# Designing a minibinder for a LysR family transcriptional regulator

Target, a LysR family transcriptional regulator from Gammaproteobacteria: MKTDLNDLYYFVKVVQHGGFASASREIDIPKSKLSRRILLLEERLGVRLINRNTRQFDVTELGREYYHQCQNMILGAEAAQQVIERNQAEPCGAV

Starting binder, the first parent sequence: SEAMDRILLKRLANYVRFIGMMIIDDDVDDEDAKDVRAAFKQAEELIEILKNVEKPELRARYEETKADAEEYKKRFAKIEKRMAEARQ

Folding the sequences together gives this model.
């Protein structure tokens, strides 16, 4: 699968923050860019992840399941970074 | 031609989907509103170009997309009204 992993991250943030504006502010990406990237992600997947014509932000049933799997990917990336940061935070023995 | 109609209809659907994503959370600032207005201009031009599309499959997609655009236009007008009121 040749999905741009940044698009999964953008989707996770939009769902996590319950909207495009709050996600835009959190990750410092213009709302228009977030919207375009998620549109292209849906196009590539051939499915809708975010509900059409709702009174408030809402995710489709498939979008909810996809979010949970994408969240696991993000957690894995964060865990990998934490290994590096833990190593850097410990005084390396000159002993 | 049918090929051109499919291309233009996809483009219309993309503008309308973009608009929906931009307004779904009602949290629209001035820069967002500028982007939404530009997208509406593009969508409305395509709606006019495609108004006589004949193939039943394409006609159905056109009517669905046009209905979404009309609903989003009403919603965006309410958002802009609230923005104007907040400036008072």
């Amino acid at each position: 699968m040749k999905t741009d992993l940044n698009d999964l991250y953008y989707f996770v943030k939009v769902v996590q923050h319950g909207g495009f504006a709050s996600a835009s502010r959190e990750i410092d990406i213009p709302k228009s860019k977030l919207s375009r990237r998620i549109l292209l992600l849906e196009e590539r997947l051939g499915v809708r992840l975010i509900n059409r014509n709702t009174r408030q932000f809402d995710v489709t049933e498939l979008g909810r399941e996809y979010y949970h799997q994408c969240q696991n990917m993000i957690l894995g990336a964060e865990a990998a970074q934490q290994v590096i940061e833990r190593n850097q935070a410990e005084p390396c023995g000159a002993v | 031609s049918e090929a051109m109609d499919r291309i233009l209809l996809k483009r219309l659907a993309n503008y309308v989907r973009f608009i929906g994503m931009m307004i779904i959370d009602d949290d629209v600032d001035d820069e967002d509103a500028k982007d939404v207005r530009a997208a509406f201009k593009q969508a409305e031009e395509l709606i006019e170009i495609l108004k006589n599309v004949e193939k039943p499959e394409l006609r159905a997609r056109y009517e669905e997309t046009k209905a979404d655009a009309e609903e989003y236009k009403k919603r965006f007008a309410k958002i802009e009204k609230r923005m104007a009121e907040a400036r008072q």

All structures and binding effects described here are computed, and none has been checked by experiment.

## Design 1

What happens with the binder replacements Phe18→Asn, in helix 1, and Ile24→Gln, in the following loop?

Prediction: The design is predicted to bind far worse, so the parent sequence stays. Asn18 hydrogen-bonds to target Ser35 but gives up the ring's packing against target Ser32, Ser35 and Arg36. Gln24 hydrogen-bonds to target Thr54 but leaves target Phe20. The new bonds probably cannot repay the lost packing, though neither replacement can be blamed alone.

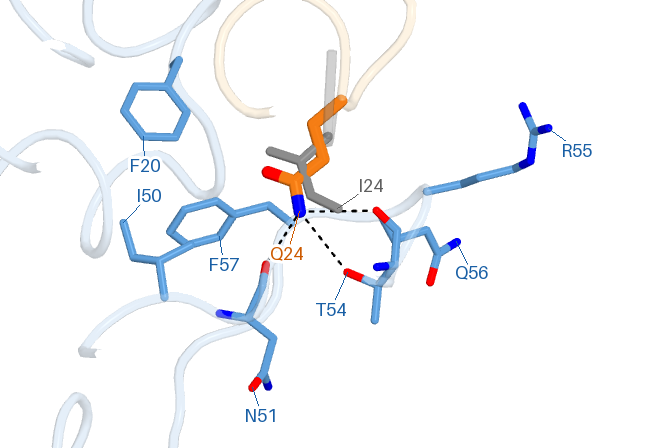
Ile24→Gln near target Phe20, Thr54, Gln56 and Phe57, with the old side chain gray, the new one orange and target residues blue. The close-ups each come from a single predicted structure, whose polar contacts are dashed; the description keeps to bonds found in a majority of the models.

## Design 2

Does Asp29→Thr, in the same binder loop, affect binding?

Prediction: Predicted affinity is essentially unchanged, and the parent sequence is kept. Neither side chain makes lasting contact with the target, which may explain why this charge is dispensable.

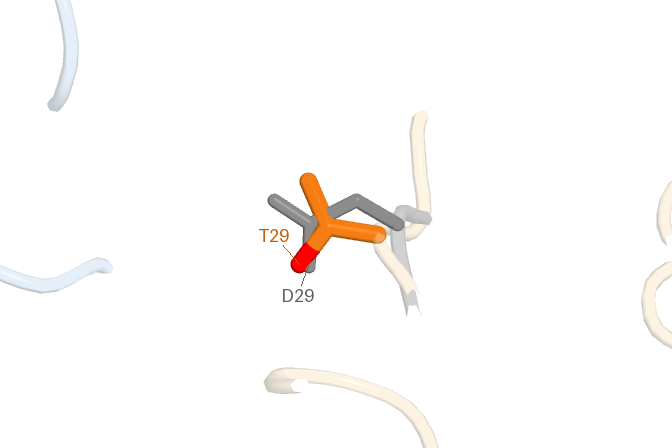
Asp29→Thr, with no target residue close enough to be drawn.

## Design 3

What comes of pairing Ala13→Asp in binder helix 1 with Asp27→Glu in the loop?

Prediction: The pair is computed to be favorable, and this design becomes the parent sequence. Ala13 has no steady partner, whereas Asp13 forms salt bridges with target Arg48 and Arg52. Glu27 preserves the contacts of Asp27 with target Ala21, Arg25 and Lys31. The new charge pairing is the likelier source of the gain, but the replacements are not tested separately.

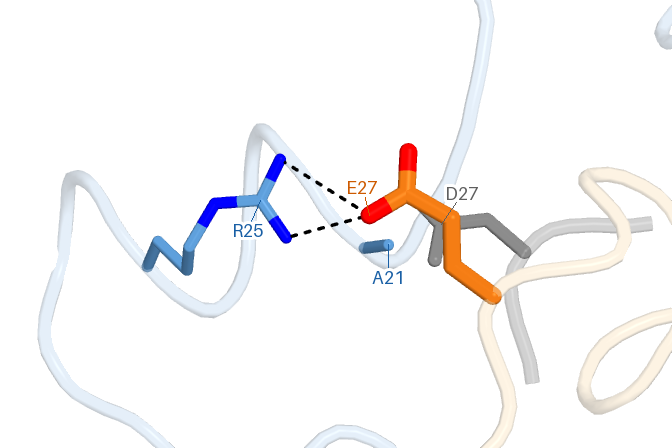
Asp27→Glu beside target Ala21 and Arg25.

## Design 4

How does the binder fare with Ile24→Ser in the loop and Asp32→Gln in helix 2?

Prediction: Predicted affinity decreases, and both replacements are dropped. Ile24 rests against target Phe20, Thr54, Gln56 and Phe57, while the small serine only grazes Phe20. Gln32 still touches target Lys31 but lacks the charge for a salt bridge. Either loss could contribute.

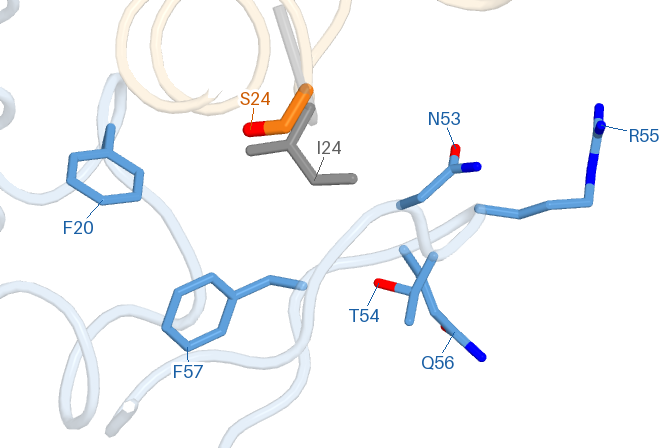
Ile24→Ser near target Phe20, Thr54, Gln56 and Phe57.

## Design 5

What does reversing a charge in the binder loop, Glu27→Lys, do?

Prediction: This replacement is computed to be strongly unfavorable and is not kept. Lysine retains the contact with target Ala21 and the backbone hydrogen bond to target Lys31, but the salt bridge to target Arg25 disappears. A positive side chain is probably repelled by this basic patch.

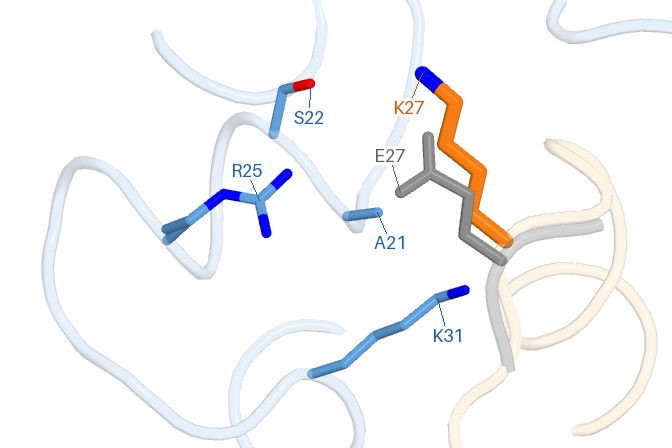
Glu27→Lys near target Ala21, Arg25 and Lys31.

## Design 6

What is the effect of Arg17→Pro in binder helix 1?

Prediction: The design is predicted to bind much worse than the parent sequence, which stands. Arg17 lies along target Leu39 and Arg48 and forms a salt bridge with target Glu42. Proline touches only target Arg52. It also lacks the backbone NH needed for helical hydrogen bonding, so it may strain the helix.

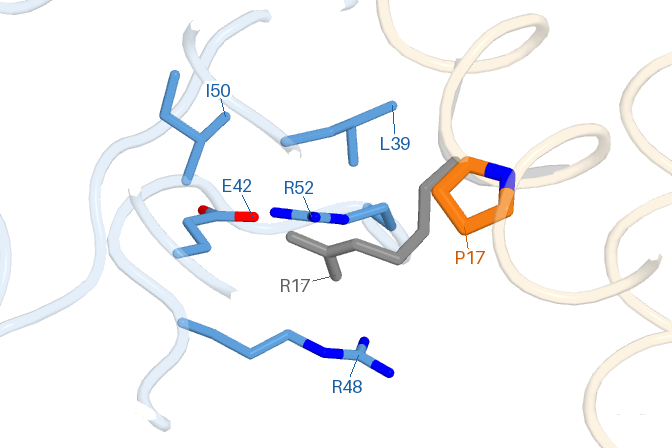
Arg17→Pro near target Leu39, Glu42, Arg48 and Arg52.

## Design 7

How does Arg75→Tyr in binder helix 3 change binding?

Prediction: Predicted affinity decreases, so Arg75 stays. The arginine donates a hydrogen bond to the backbone of target Thr54, whereas tyrosine finds no stable partner. A long, flexible donor seems better able to reach this target loop than a rigid ring.

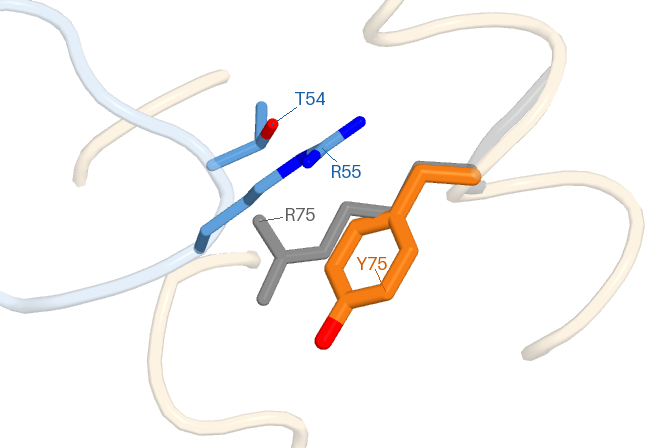
Arg75→Tyr beside target Thr54 and Arg55.

## Design 8

What follows from the charge reversal Arg17→Glu in binder helix 1?

Prediction: The replacement is computed to be highly unfavorable, leaving the parent sequence in place. Arg17 sits near the like charge of target Arg48, and glutamate does form salt bridges with target Arg48 and Arg52. However, the bridge to target Glu42 is lost, as are those from binder Asp13, Asp32 and Asp68 to target Arg48, Lys31 and Arg52, respectively. The new acid may compete with existing acids for the arginines while repelling target Glu42.

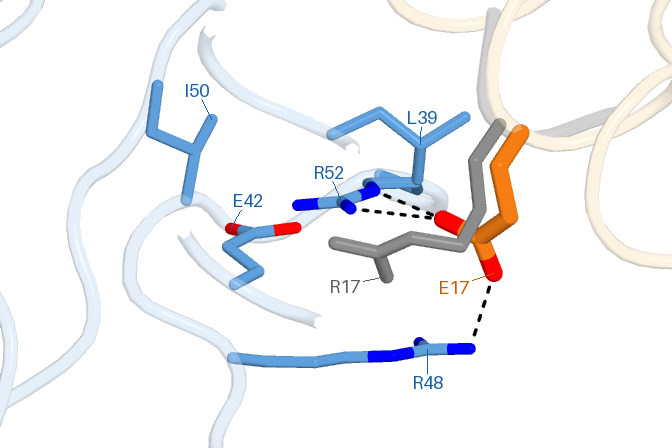
Arg17→Glu among target Glu42, Arg48 and Arg52.

## Design 9

What does removing a hydroxyl with Tyr72→Phe do in binder helix 3?

Prediction: Predicted affinity increases, and this design is the new parent sequence. Tyr72 touches target Thr54, while Phe72 also reaches target Asn53. Binder Val16, Arg17 and Thr65 now pack against target Arg52. A fully nonpolar side chain may let this target loop settle more closely against the binder.

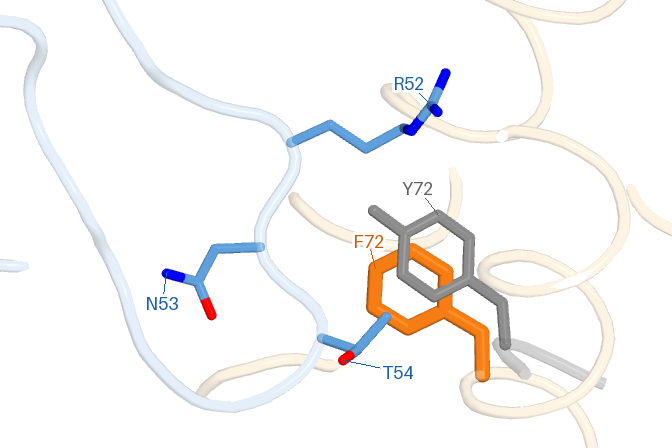
Tyr72→Phe beside target Arg52, Asn53 and Thr54.

## Design 10

How does Phe72→Leu, at the same binder position, compare?

Prediction: The design is predicted to bind about as well, and Phe72 is retained. Leucine keeps the contact with target Thr54 but not Asn53, and binder Asp68 stops packing against target Arg52. Nonpolar character appears to matter more here than an aromatic ring.

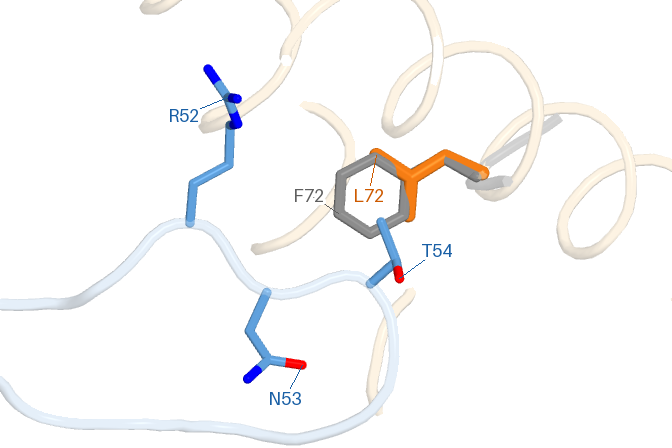
Phe72→Leu beside target Arg52, Asn53 and Thr54.

## Design 11

What results from Ile24→Thr in the binder loop together with Asp68→Leu in helix 3?

Prediction: Together they are computed to be unfavorable, and neither is kept. Ile24 spans target Thr54 through Phe57, but threonine touches only Gln56. Leu68 still meets target Arg52 but loses the aspartate's salt bridge to it, though binder Glu64 picks one up. Reduced packing and the missing acid are both plausible causes.

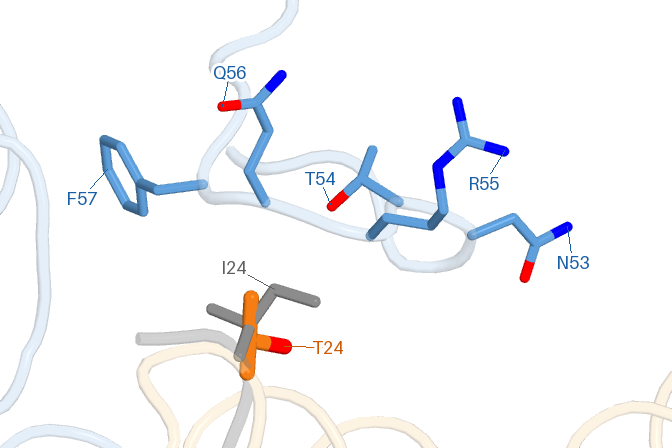
Ile24→Thr near target Thr54, Arg55, Gln56 and Phe57.

## Design 12

How do Lys10→Tyr and Asp13→Gln, both in binder helix 1, affect the complex?

Prediction: Predicted affinity decreases sharply, so the parent sequence is unchanged. Tyr10 packs and hydrogen-bonds with target Glu43, which Lys10 only brushes. Neutral Gln13, however, loses the salt bridges to target Arg48 and Arg52 and gains no steady contact. That loss probably dominates, although the paired change cannot prove it.

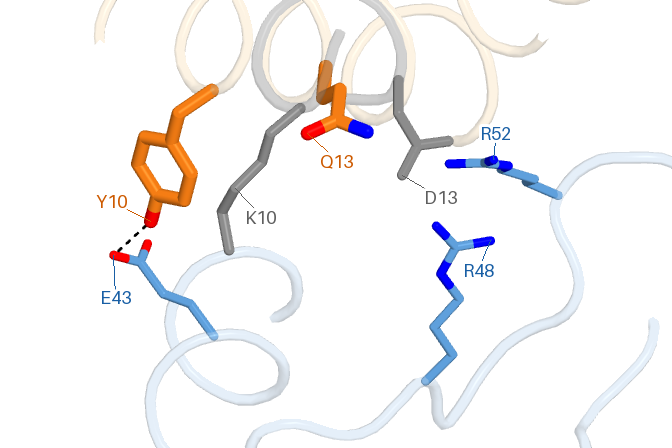
Asp13→Gln and Lys10→Tyr near target Glu43, Arg48 and Arg52.

## Design 13

What happens when binder helix 1 carries Asp13→Met and Phe18→Lys?

Prediction: The design is predicted to bind far worse and is set aside. Modeling yields no reliable placement on the target, so new contacts cannot be described. Chemically, methionine cannot replace the salt bridges to target Arg48 and Arg52, and lysine would put a positive charge where the ring meets target Arg36. Either could be disruptive.

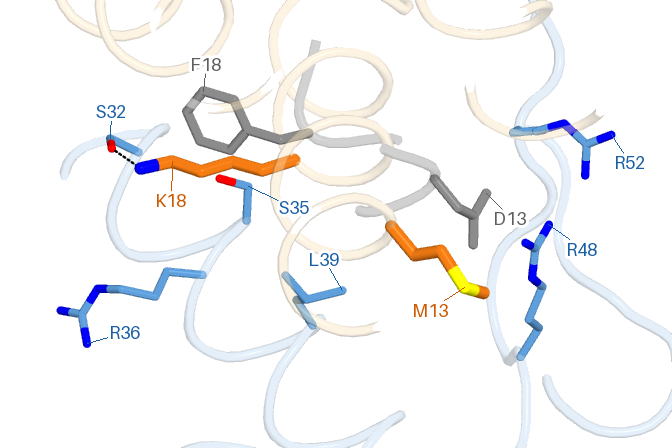
Phe18→Lys and Asp13→Met with target Ser32, Ser35, Arg36, Leu39, Arg48 and Arg52.

## Design 14

How does the binder loop respond to Asp25→Arg?

Prediction: This replacement is computed to be unfavorable, and Asp25 remains. The aspartate pairs with target Lys31 and hydrogen-bonds to the backbone of target Ala21. Arginine instead bonds to the backbone at target Gly18 and Thr54 and touches target Gln56. Meanwhile, binder Asp13, Val16 and Arg17 lose contacts with target Arg52, suggesting that the reversed charge shifts the binder's position.

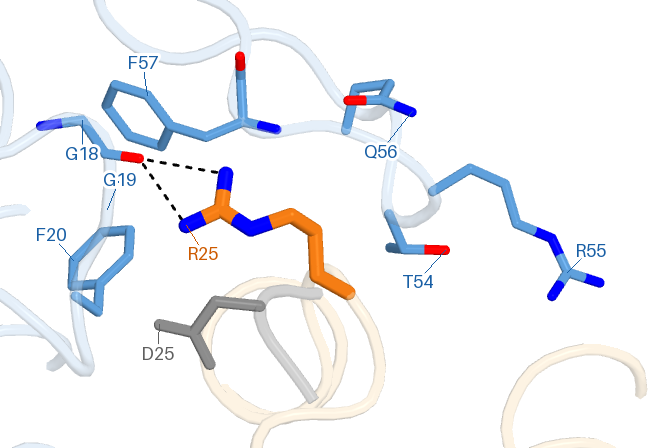
Asp25→Arg near target Gly18, Phe20, Thr54 and Gln56.

## Design 15

What does an aromatic replacement, Arg17→Phe, do in binder helix 1?

Prediction: Predicted affinity decreases greatly, and the parent sequence holds. The ring packs against target Leu39, Ile50 and Arg52, but it can form neither the salt bridge to target Glu42 nor the hydrogen bond to the target's Ile50 backbone. Proline, glutamate and phenylalanine all forfeit that bridge, which suggests it is central to arginine's role.

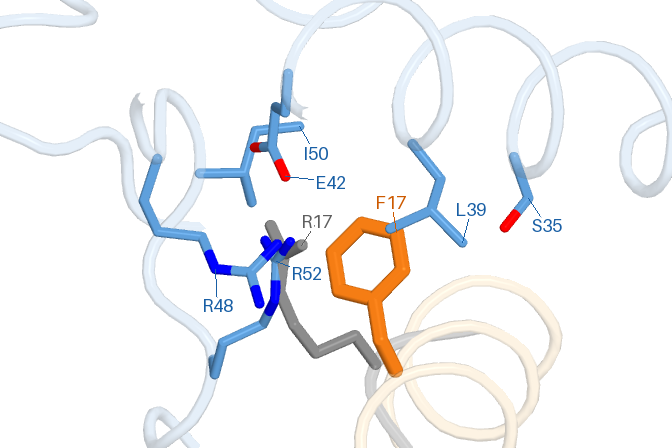
Arg17→Phe near target Leu39, Glu42, Ile50 and Arg52.

## Design 16

What is the outcome of Ile24→His in the binder loop with Lys78→Glu in helix 3?

Prediction: The design is predicted to bind worse, so neither replacement is carried forward. His24 keeps target Phe57, touches target Gly19 and hydrogen-bonds to the target's Phe20 backbone, but leaves target Thr54, Arg55 and Gln56. Binder position 78 has no steady contact either way. Histidine is thus the likelier cause, though an indirect effect of Glu78 is possible.

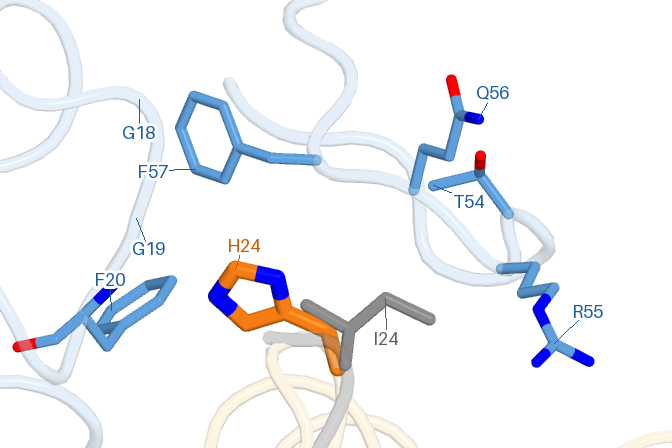
Ile24→His near target Gly19, Phe20, Thr54 and Phe57.

## Design 17

How does Phe18→His in binder helix 1 fare?

Prediction: The replacement is computed to be roughly neutral, and Phe18 stays. Histidine still lies against target Ser32 and Arg36 and hydrogen-bonds to target Ser35, though it no longer reaches target Leu39. Binder Asp35 gains a salt bridge to target Arg36. This partly polar surface seems to accept either ring.

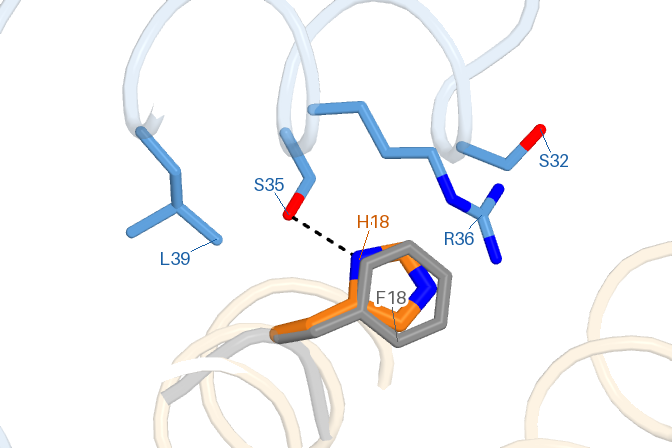
Phe18→His beside target Ser32, Ser35, Arg36 and Leu39.

## Design 18

What does neutralizing a binder loop charge with Glu27→Gln do?

Prediction: Predicted affinity stays about the same, and the parent sequence is retained. Glutamine swaps the salt bridge to target Arg25 for a hydrogen bond and keeps the contacts with target Ala21 and Lys31. Set beside the lysine result, this suggests that avoiding positive charge here matters more than supplying negative charge.

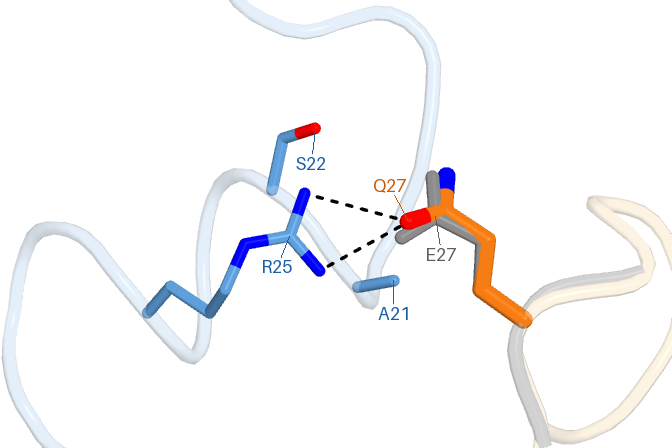
Glu27→Gln near target Ala21, Ser22 and Arg25.

## What this target wants from a binder

The best design overall is Design 9, which carries Ala13→Asp, Asp27→Glu and Tyr72→Phe and is predicted to bind better than the starting binder.

Final binder sequence: SEAMDRILLKRLDNYVRFIGMMIIDDEVDDEDAKDVRAAFKQAEELIEILKNVEKPELRARYEETKADAEEFKKRFAKIEKRMAEARQ

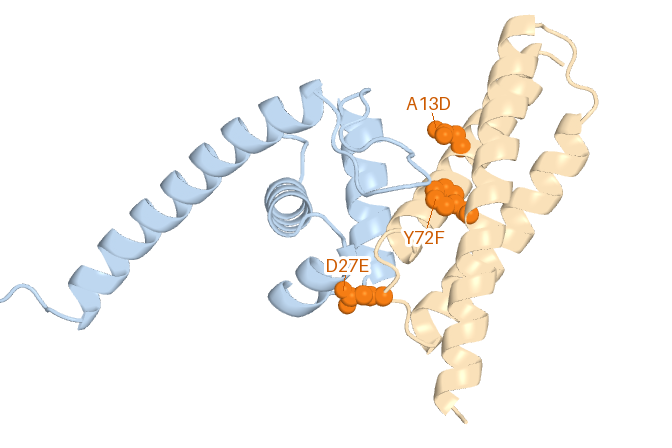
The final complex, with the target pale blue, the binder pale orange and side chains that differ from the start as orange spheres.

The predictions favor a binder that meets this target's basic residues with well-placed acids. Binder Asp13 pairs with target Arg48 and Arg52, Asp68 with target Arg52, and Asp25 and Asp32 with target Lys31. Among these, only Asp25 is tested alone. Binder position 27, facing target Arg25, accepts glutamate or glutamine. Arginine is favored at binder position 17, where it bridges to target Glu42, and at 75, where it reaches the target's Thr54 backbone.

For packing, the predictions favor a phenylalanine or histidine ring at binder position 18, and nonpolar phenylalanine or leucine at 72, against target Thr54. Isoleucine appears to suit binder position 24, along target Thr54 through Phe57, though every alternative comes with a second replacement. Binder Met21 and Met22 also pack in the interface but are never varied.

The predictions argue against positive charge at binder positions 25 and 27, against replacing Arg17 or Arg75, and, less certainly, against removing the acid at 13 or putting a polar side chain at 24. New contacts alone do not raise predicted affinity when they cost the binder the ones it already has.